# Side-chain changes in an Fv designed against UPF0235 protein BM485_17395

An arginine stands out among the largely aliphatic strand residues at the chosen site on the bacterial UPF0235 protein BM485_17395.

Target sequence: MSFMEAVSDRSVALALYIQPKSSKNTVCGLHGNELKIALTAPPVEGKANKAVIAYLAKLFGVTKSSVTIISGRQSRHKRCLVDGIGIEQAEKILEGRSQSDEGKK

Starting Fv: VH: QVELVQSGAEVKKPGESLKISCKGSGYTFPHYRYGWVRQAPGKGLEWMGEIDPEHGVTEYSPSFQGQVTISADKSISTAYLQWSSLKASDTAMYYCARTEGLRAFYLYWGQGTLVTVSS VL: DIALTQPASVSGSPGQSITISCTGTSSGDFVMVLVSWYQQHPGKAPKLMIYEVNKRASGVSNRFSGSKSGNTASLTISGLQAEDEADYYCSSDVKNLGIYVFGGGTKLTVL

The two are predicted to dock like this:
């Protein structure tokens, strides 16, 4: 997956395109070479970034402290580090998802 | 082979503008991010900022926010560092460097551009 | 202020092991994340030695190793050699600030 790289056997880096003020929190597929994520949070840096961290933690089953925004804090184009999950498991979780899946559990 | 070639040394006076360049070759330029690093004579490395040409995203160190402009021209595989009004304290070596993948480190470095600002 | 603190200088004899520390400012939410180490010989551009805390860059001797404990990272050089004499800089992303920081640098002298 072009938007995700192994950093270790227990951590991954992600390239994200964030769409704030959406109707729900969900993985929307690809936007270019980035994983598109829709979030309900408003496009205010503090709130949008907290929502990204919280969503990724829930999605990958890790703590919020395991998620780091490493670039793009003030941009829709963000790079994030996720500790506590390897690339094989992260791919499996993303393959089990479709657009608008946040509300379907 | 990955190569970053920077523009030549500059001698300027305070108050003048300047734009220095970093041209990448041997790879697809917009797929990577480019950092600018300052080193004043006899001093350490200072990260100034980074640009993602593909997405048009620029990050600045708080120390350099509003002091310089980082830009890129994808059509000629070139990143830029620019001052609108140079100061004597801008005298330094300036390096460009390329990230590797999504990671947060600089593997490939340009040769540096020496900028001297004196009256 | 955001800073990575390194000793100004360290020295060792050929064959010895030395360690260079890199400590982040402890105030606020400021935490080191992905630590790298760069070597710089006089008149040359920096060279990446260690990335992502403990990984050696391609072609870097296994005499170089990295570690991190809390907000302090360490570069260890074992079997010290004359060519290791250089300046060494740590660097890190700062958690959730979207910025990258270099340490002040450490001059390594091989006696």
């Amino acid at each position: 997956m072009s938007f995700m790289e192994a950093v270790s056997d227990r951590s991954v880096a992600l390239a994200l395109y964030i769409q704030p003020k959406s109707s729900k929190n969900t993985v929307c597929g690809l936007h270019g070479n980035e994983l598109k994520i829709a979030l309900t949070a408003p496009p205010v840096e503090g709130k949008a970034n907290k929502a990204v961290i919280a969503y990724l933690a829930k999605l990958f089953g890790v703590t919020k402290s395991s998620v780091t925004i490493i670039s793009g804090r003030q941009s829709r184009h963000k790079r994030c580090l996720v500790d506590g999950i390897g690339i094989e498991q992260a791919e499996k979780i993303l393959e089990g998802r479709s657009q608008s899946d946040e509300g379907k559990k | 082979q990955v190569e970053l070639v920077q523009s030549g040394a500059e001698v300027k006076k305070p108050g003048e503008s300047l734009k220095i360049s970093c041209k990448g070759s041997g790879y697809t330029f917009p797929h990577y991010r480019y950092g600018w690093v300052r080193q004043a004579p006899g001093k350490g490395l200072e990260w100034m900022g980074e640009i993602d040409p593909e997405h048009g995203v620029t990050e600045y160190s708080p120390s350099f926010q509003g002091q310089v402009t980082i830009s890129a021209d994808k059509s000629i595989s070139t990143a830029y560092l620019q001052w609108s009004s140079l100061k004597a304290s801008d005298t330094a070596m300036y390096y460009c460097a390329r990230t590797e993948g999504l990671r947060a480190f600089y593997l490939y470095w340009g040769q540096g551009t020496l900028v001297t600002v004196s009256s | 202020d955001i800073a990575l603190t390194q000793p100004a200088s360290v020295s060792g004899s050929p064959g010895q092991s030395i360690t260079i520390s890199c400590t982040g400012t402890s105030s606020g939410d400021f935490v080191m994340v992905l630590v790298s180490w760069y070597q710089q010989h006089p008149g040359k551009a920096p060279k990446l030695m260690i990335y992502e805390v403990n990984k050696r860059a391609s072609g870097v001797s296994n005499r170089f190793s990295g570690s991190k404990s809390g907000n302090t990272a360490s570069l260890t050089i074992s079997g010290l050699q004359a060519e290791d004499e250089a300046d060494y800089y740590c660097s890190s992303d700062v958690k959730n600030l979207g910025i990258y920081v270099f340490g002040g640098g450490t001059k390594l002298t091989v006696l």

Heavy- and light-chain residues carry the prefixes H: and L: and are numbered sequentially along each chain; target residues have no prefix. All structures and binding effects are computed, not measured.

## H:G101R/L:K95L

H:Gly101 grazes Glu5, while L:Lys95 hydrogen-bonds to Thr68 and the Ser65 and Val67 backbones. As a result of these changes, predicted affinity decreases sharply. The mutant cannot be placed reliably. Leucine cannot make lysine's side-chain hydrogen bonds and arginine may crowd the loop, so either could be responsible.

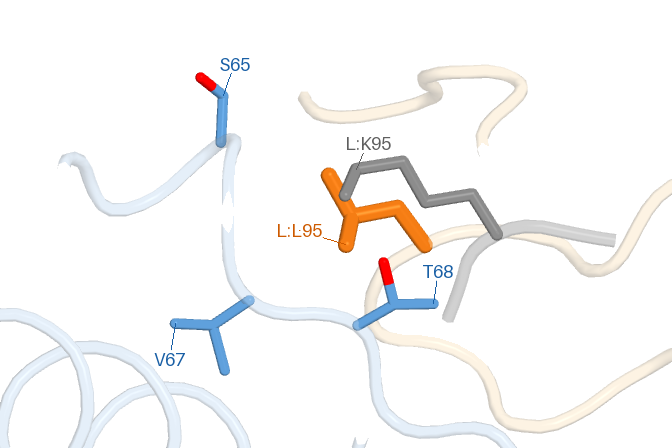
L:K95L near Ser65, Val67 and Thr68, with the old side chain gray, the new one orange and target residues blue. Throughout, dashed lines are the polar contacts of just the one model drawn; some don't hold up in repeat predictions, and the text doesn't count them.

## H:H55R/L:K55V

H:His55 rests against Glu34 and His77, and L:Lys55 hydrogen-bonds to the Val7 backbone. Modelled binding deteriorates greatly after these changes. No dependable complex emerges; arginine may fit poorly, or the shorter valine may forfeit a useful bond.

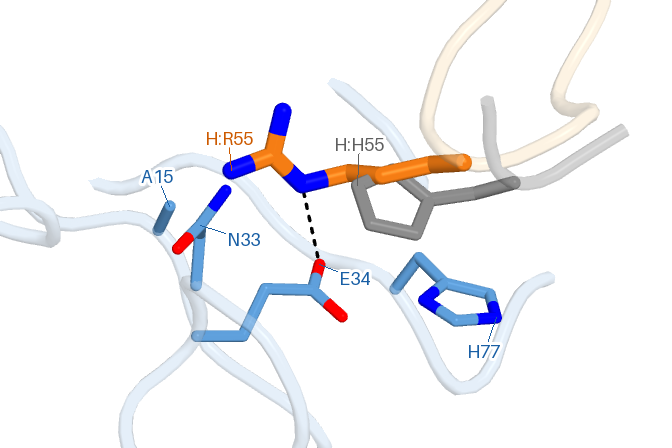
H:H55R with Asn33, Glu34 and His77.

## H:R33Y

H:Arg33 lies against the similarly charged Arg79. For this mutant, computed binding strength persists, and the starting Fv remains the current lead. Tyrosine also contacts Arg79, but H:Arg103 loses its bonds to Glu5 and Ala6, and H:Leu102 leaves Met4. These losses may offset any relief of repulsion.

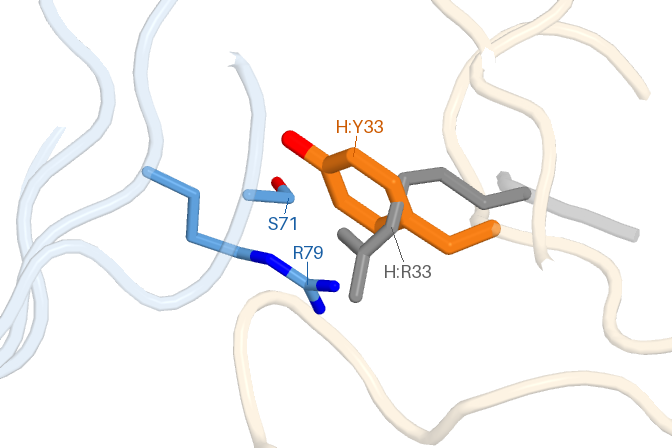
H:R33Y beside Ser71 and Arg79.

## H:H55F/L:N96T

H:His55 contacts Glu34 and His77; L:Asn96 hydrogen-bonds to the Ile69 backbone and, through its own backbone, to Arg73. The predicted effect on binding is strongly negative. With no reliable binding geometry, the loss of histidine's polarity cannot be separated from the loss of asparagine's amide.

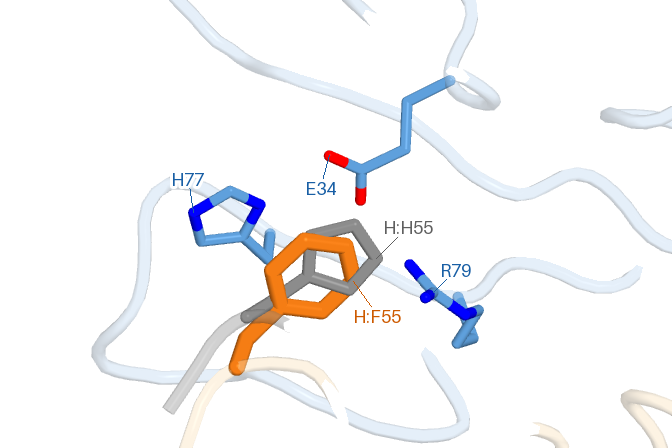
H:H55F with Glu34, His77 and Arg79.

## H:E54L/L:L34D

H:Glu54 brushes Asn33, and L:Leu34 sits against Leu81. With both changes, expected affinity falls steeply. The mutant has no trustworthy placement, but a carboxylate facing nonpolar Leu81 is a plausible cause.

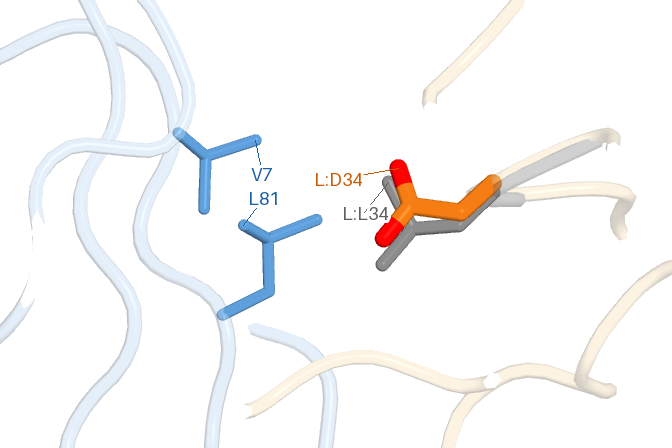
L:L34D laid onto the earlier design's pose, near Val7 and Leu81.

## L:D93L

L:Asp93 presses against Ile70. After the change, predicted binding improves greatly, and this mutant becomes the current lead. Leucine keeps the same partner, probably replacing the cost of stripping water from a charge with favorable hydrophobic packing. Elsewhere, contacts shift, with H:Arg103 gaining Val7 and losing its Ala6 bond.

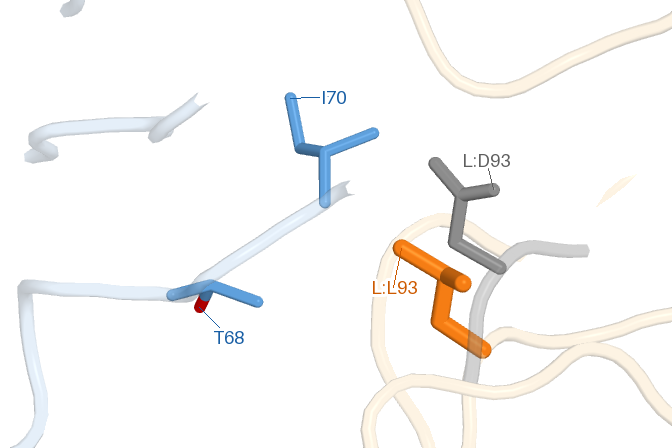
L:D93L beside Thr68 and Ile70.

## L:L34D/L:L97H

L:Leu34 contacts Leu81, and the L:Leu97 backbone hydrogen-bonds to Arg73. For this mutant, modelled binding strength shrinks markedly. Aspartate finds no stable partner, and histidine only skims Arg73. Both mutants containing L:L34D fare badly, suggesting that Leu81 prefers a nonpolar neighbor, although neither isolates the change.

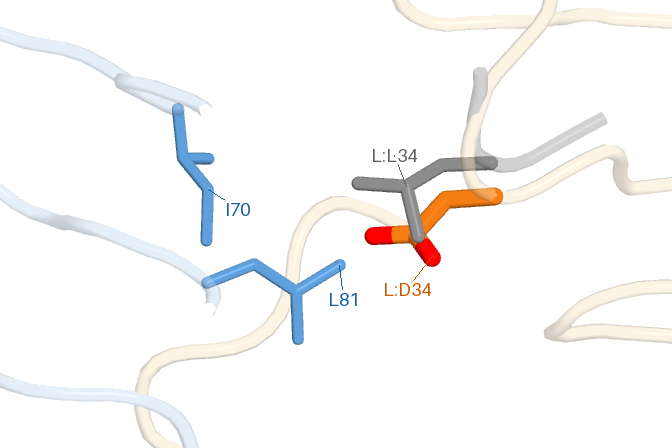
L:L34D with Ile70 and Leu81.

## H:E59W

In the current lead, H:Glu59 forms a salt bridge with Arg73. The computed effect of tryptophan on binding is strongly negative. Its ring settles against Ser71, apparently a poor substitute for the charge pair, while H:Leu102 trades Leu14 for Met4.

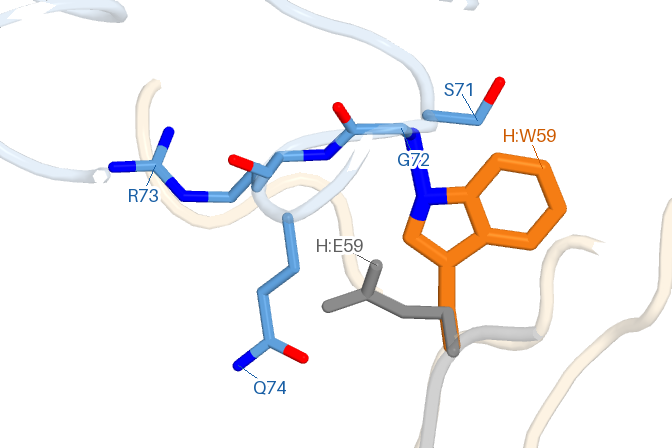
H:E59W beside Ser71, Gly72, Arg73 and Gln74.

## H:E54L

H:Glu54, which has only marginal contact with Asn33, now changes alone. Predicted affinity holds, and the change is not retained. Leucine makes no lasting contact, and H:His55 loses its packing against Glu34. This tolerance points to L:L34D as the likelier liability in their earlier pairing.

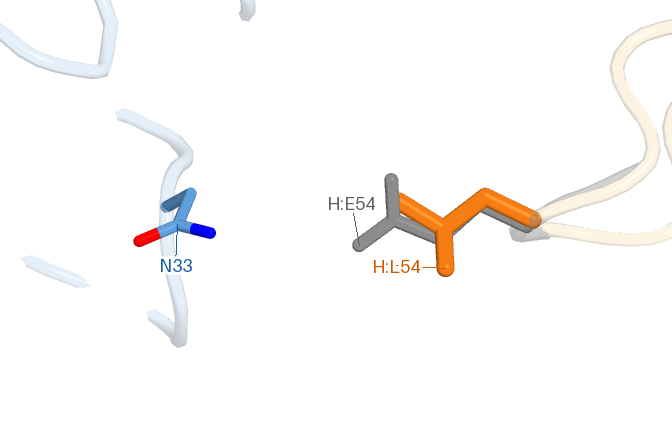
H:E54L near Asn33.

## H:L102V

H:Leu102 nestles against Glu5, Ala13, Leu14 and Ala15, and its backbone bonds to Glu5. Modelled binding deteriorates after the change. Valine keeps that bond and gains Arg79 but misses Ala15, and H:Arg103 leaves Val7. Leucine's longer reach probably fills this patch better.

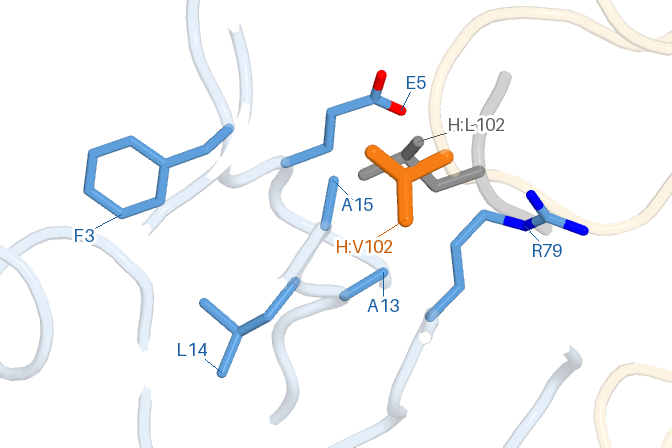
H:L102V among Glu5, Ala13, Leu14, Ala15 and Arg79.

## H:R33Y/L:G98S

H:Arg33 now touches Ser71 while remaining near Arg79; L:Gly98 scarcely reaches Ile69 and Ile70. For this mutant, predicted binding strength grows, and both changes enter the current lead.

Serine hydrogen-bonds to Arg73 and the Ile69 backbone, and tyrosine lies against Arg79. Arg79 switches its salt bridge from H:Asp52 to H:Glu50 and engages H:Leu102, while the H:Arg103–Glu5 bridge and L:Leu97–Arg73 bond disappear. Serine's hydroxyl may explain the gain, since H:R33Y alone is neutral, but that comparison uses an earlier background.

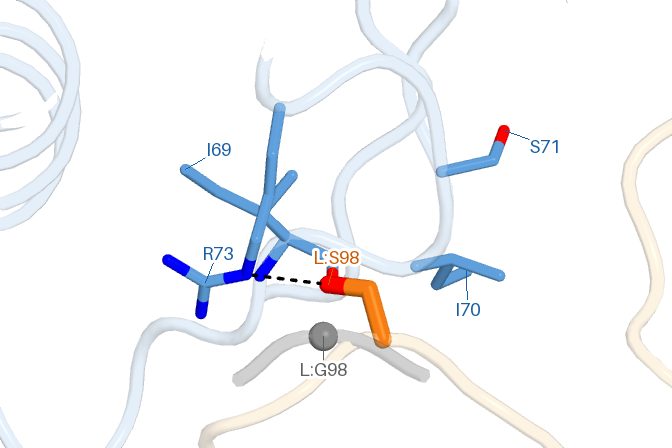
L:G98S with Ile69, Ile70, Ser71 and Arg73.

## L:V33I

L:Val33 lightly touches Thr68. The expected effect on binding is neutral, so the current lead keeps valine. Isoleucine meets Thr68 more fully, but one extra carbon seems to add little here.

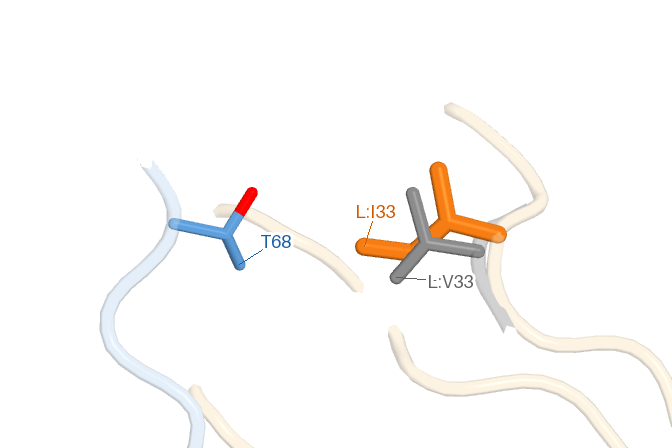
L:V33I beside Thr68.

## H:R103G/L:S98G

H:Arg103 leans on Val7 and bonds through its backbone to Arg79; L:Ser98 links Ile69 and Arg73. As a result of these changes, computed affinity decreases sharply. H:Gly103 makes backbone bonds to Glu5 and Arg79 but loses Val7, and L:Gly98 lacks serine's hydrogen bonds. Both losses, along with greater loop flexibility, may contribute.

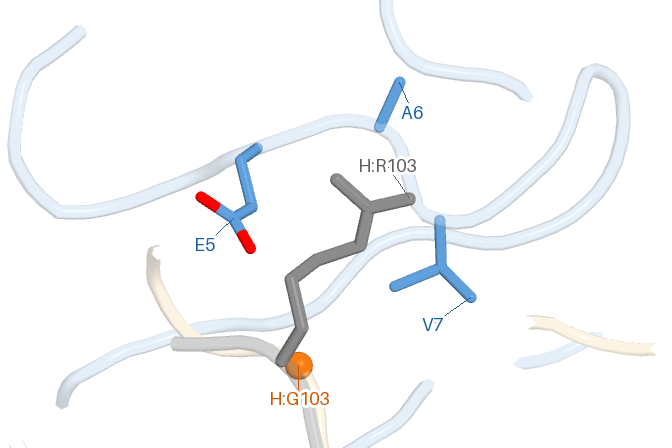
H:R103G near Glu5, Ala6 and Val7.

## L:K95S

L:Lys95 lies along Thr68, hydrogen-bonds to the Ser65 backbone and bonds through its own backbone to Arg73. Predicted binding deteriorates greatly with serine. It only grazes Thr68, and L:Ser98 loses its Arg73 bond. Lysine probably serves through both its length and its terminal amine, consistent with the earlier mutant containing L:K95L.

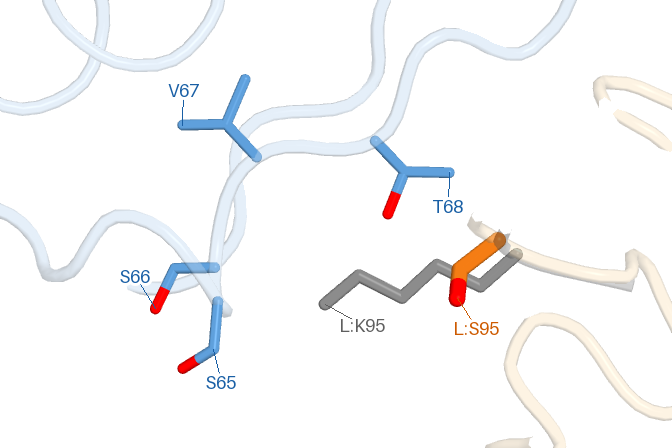
L:K95S with Ser65, Ser66, Val67 and Thr68.

## H:H55N

H:His55 spans Glu34 and His77. For the asparagine mutant, modelled binding strength shrinks. The amide contacts and hydrogen-bonds to His77 but gives up Glu34; elsewhere, H:Arg103 gains Glu5 and L:Ser98 loses its Arg73 bond. A compact polar ring may suit this position best, which also fits the arginine and phenylalanine double mutants.

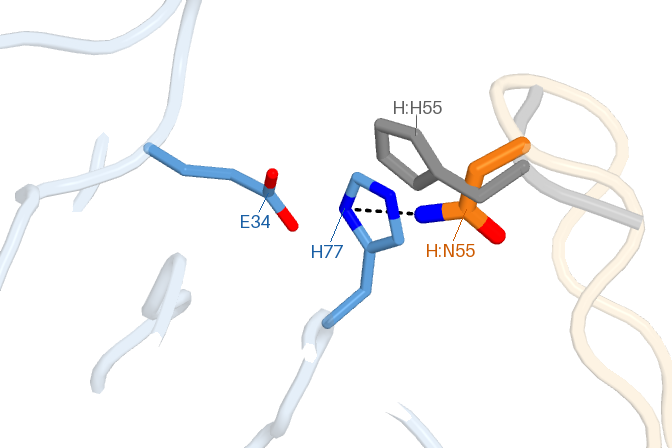
H:H55N beside Glu34 and His77.

## H:Y33W/H:G101Y

H:Tyr33 rests on Arg79, and H:Gly101 just reaches Glu5. The predicted effect on binding is neutral, and neither change is kept. Tryptophan maintains the Arg79 contact, and H:Tyr101 bonds to the Ser2 backbone. H:Leu102 gains Met4 but loses its backbone bonds to Glu5 and Arg79, so gains and losses may cancel.

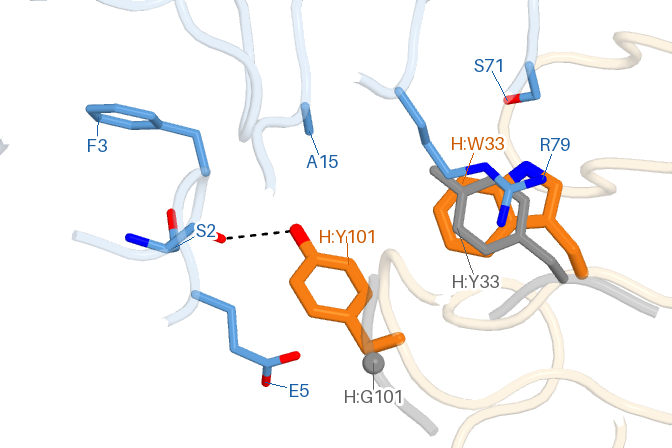
H:Y33W/H:G101Y with Ser2, Glu5, Ser71 and Arg79.

## H:F29S

H:Phe29 has no persistent target contact. As a result of the change, computed affinity increases, and the mutant becomes the current lead. Serine merely brushes Glu5, which does not explain the gain. However, H:Pro30 now meets Asn33, and H:His31 bonds to the Ser2 and Asn33 backbones. Removing the bulky ring may let CDR-H1 settle against the target.

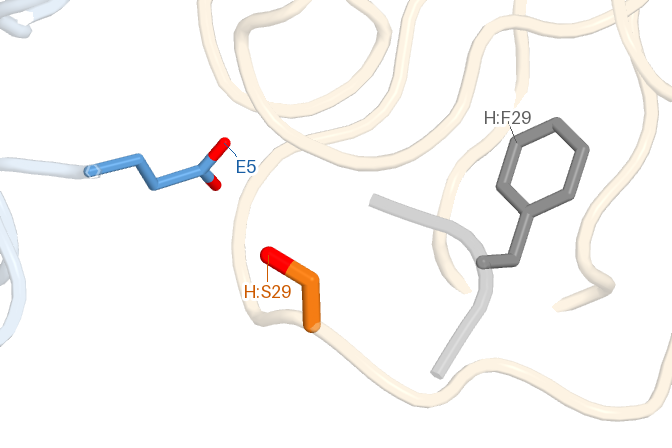
H:F29S near Glu5, with the old binder laid onto the new pose.

## What the predictions favor

The best design overall carries H:F29S/H:R33Y/L:D93L/L:G98S. Its interface is confidently modelled, and it is predicted to bind far better than the starting Fv.

Final Fv: VH: QVELVQSGAEVKKPGESLKISCKGSGYTSPHYYYGWVRQAPGKGLEWMGEIDPEHGVTEYSPSFQGQVTISADKSISTAYLQWSSLKASDTAMYYCARTEGLRAFYLYWGQGTLVTVSS VL: DIALTQPASVSGSPGQSITISCTGTSSGDFVMVLVSWYQQHPGKAPKLMIYEVNKRASGVSNRFSGSKSGNTASLTISGLQAEDEADYYCSSLVKNLSIYVFGGGTKLTVL

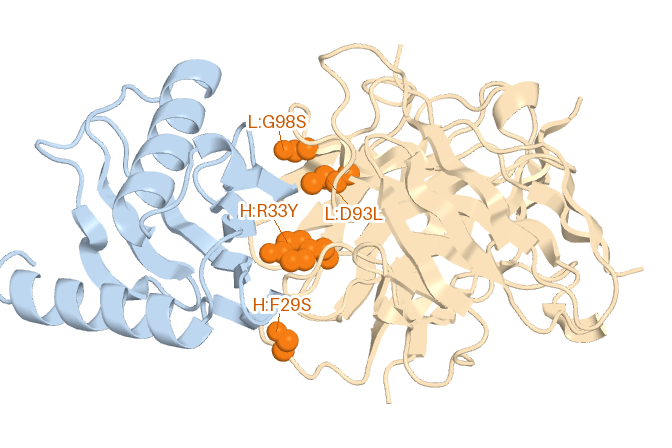
The final complex, with the target pale blue, the binder pale orange and side chains that differ from the start as orange spheres.

The predictions favor leucines against the nonpolar strand residues: L:Leu93 on Ile70, the clearest single gain, L:Leu34 on Leu81, and H:Leu102 across Ala13 to Ala15. Around them, they favor polar groups that reach their partners, with L:Lys95 extending to the Ser65 backbone, L:Ser98 linking Ile69 and Arg73, acidic H:Glu59 beside Arg73, and H:His55 spanning Glu34 and His77.

The favored setting for Arg79 is an aromatic ring at H:33 with H:Glu50 as counter-charge, although the ring shows no benefit alone. A small residue at H:29 appears to help its neighbors engage. Support for keeping H:Arg103, L:Lys55 and L:Asn96 comes only from paired changes.

The predictions disfavor carboxylates against Ile70 or Leu81, shorter side chains at L:95 or H:102, and a bulky aromatic in place of H:Glu59. Extra bulk at L:33, or at H:33 and H:101 together, brings no expected advantage.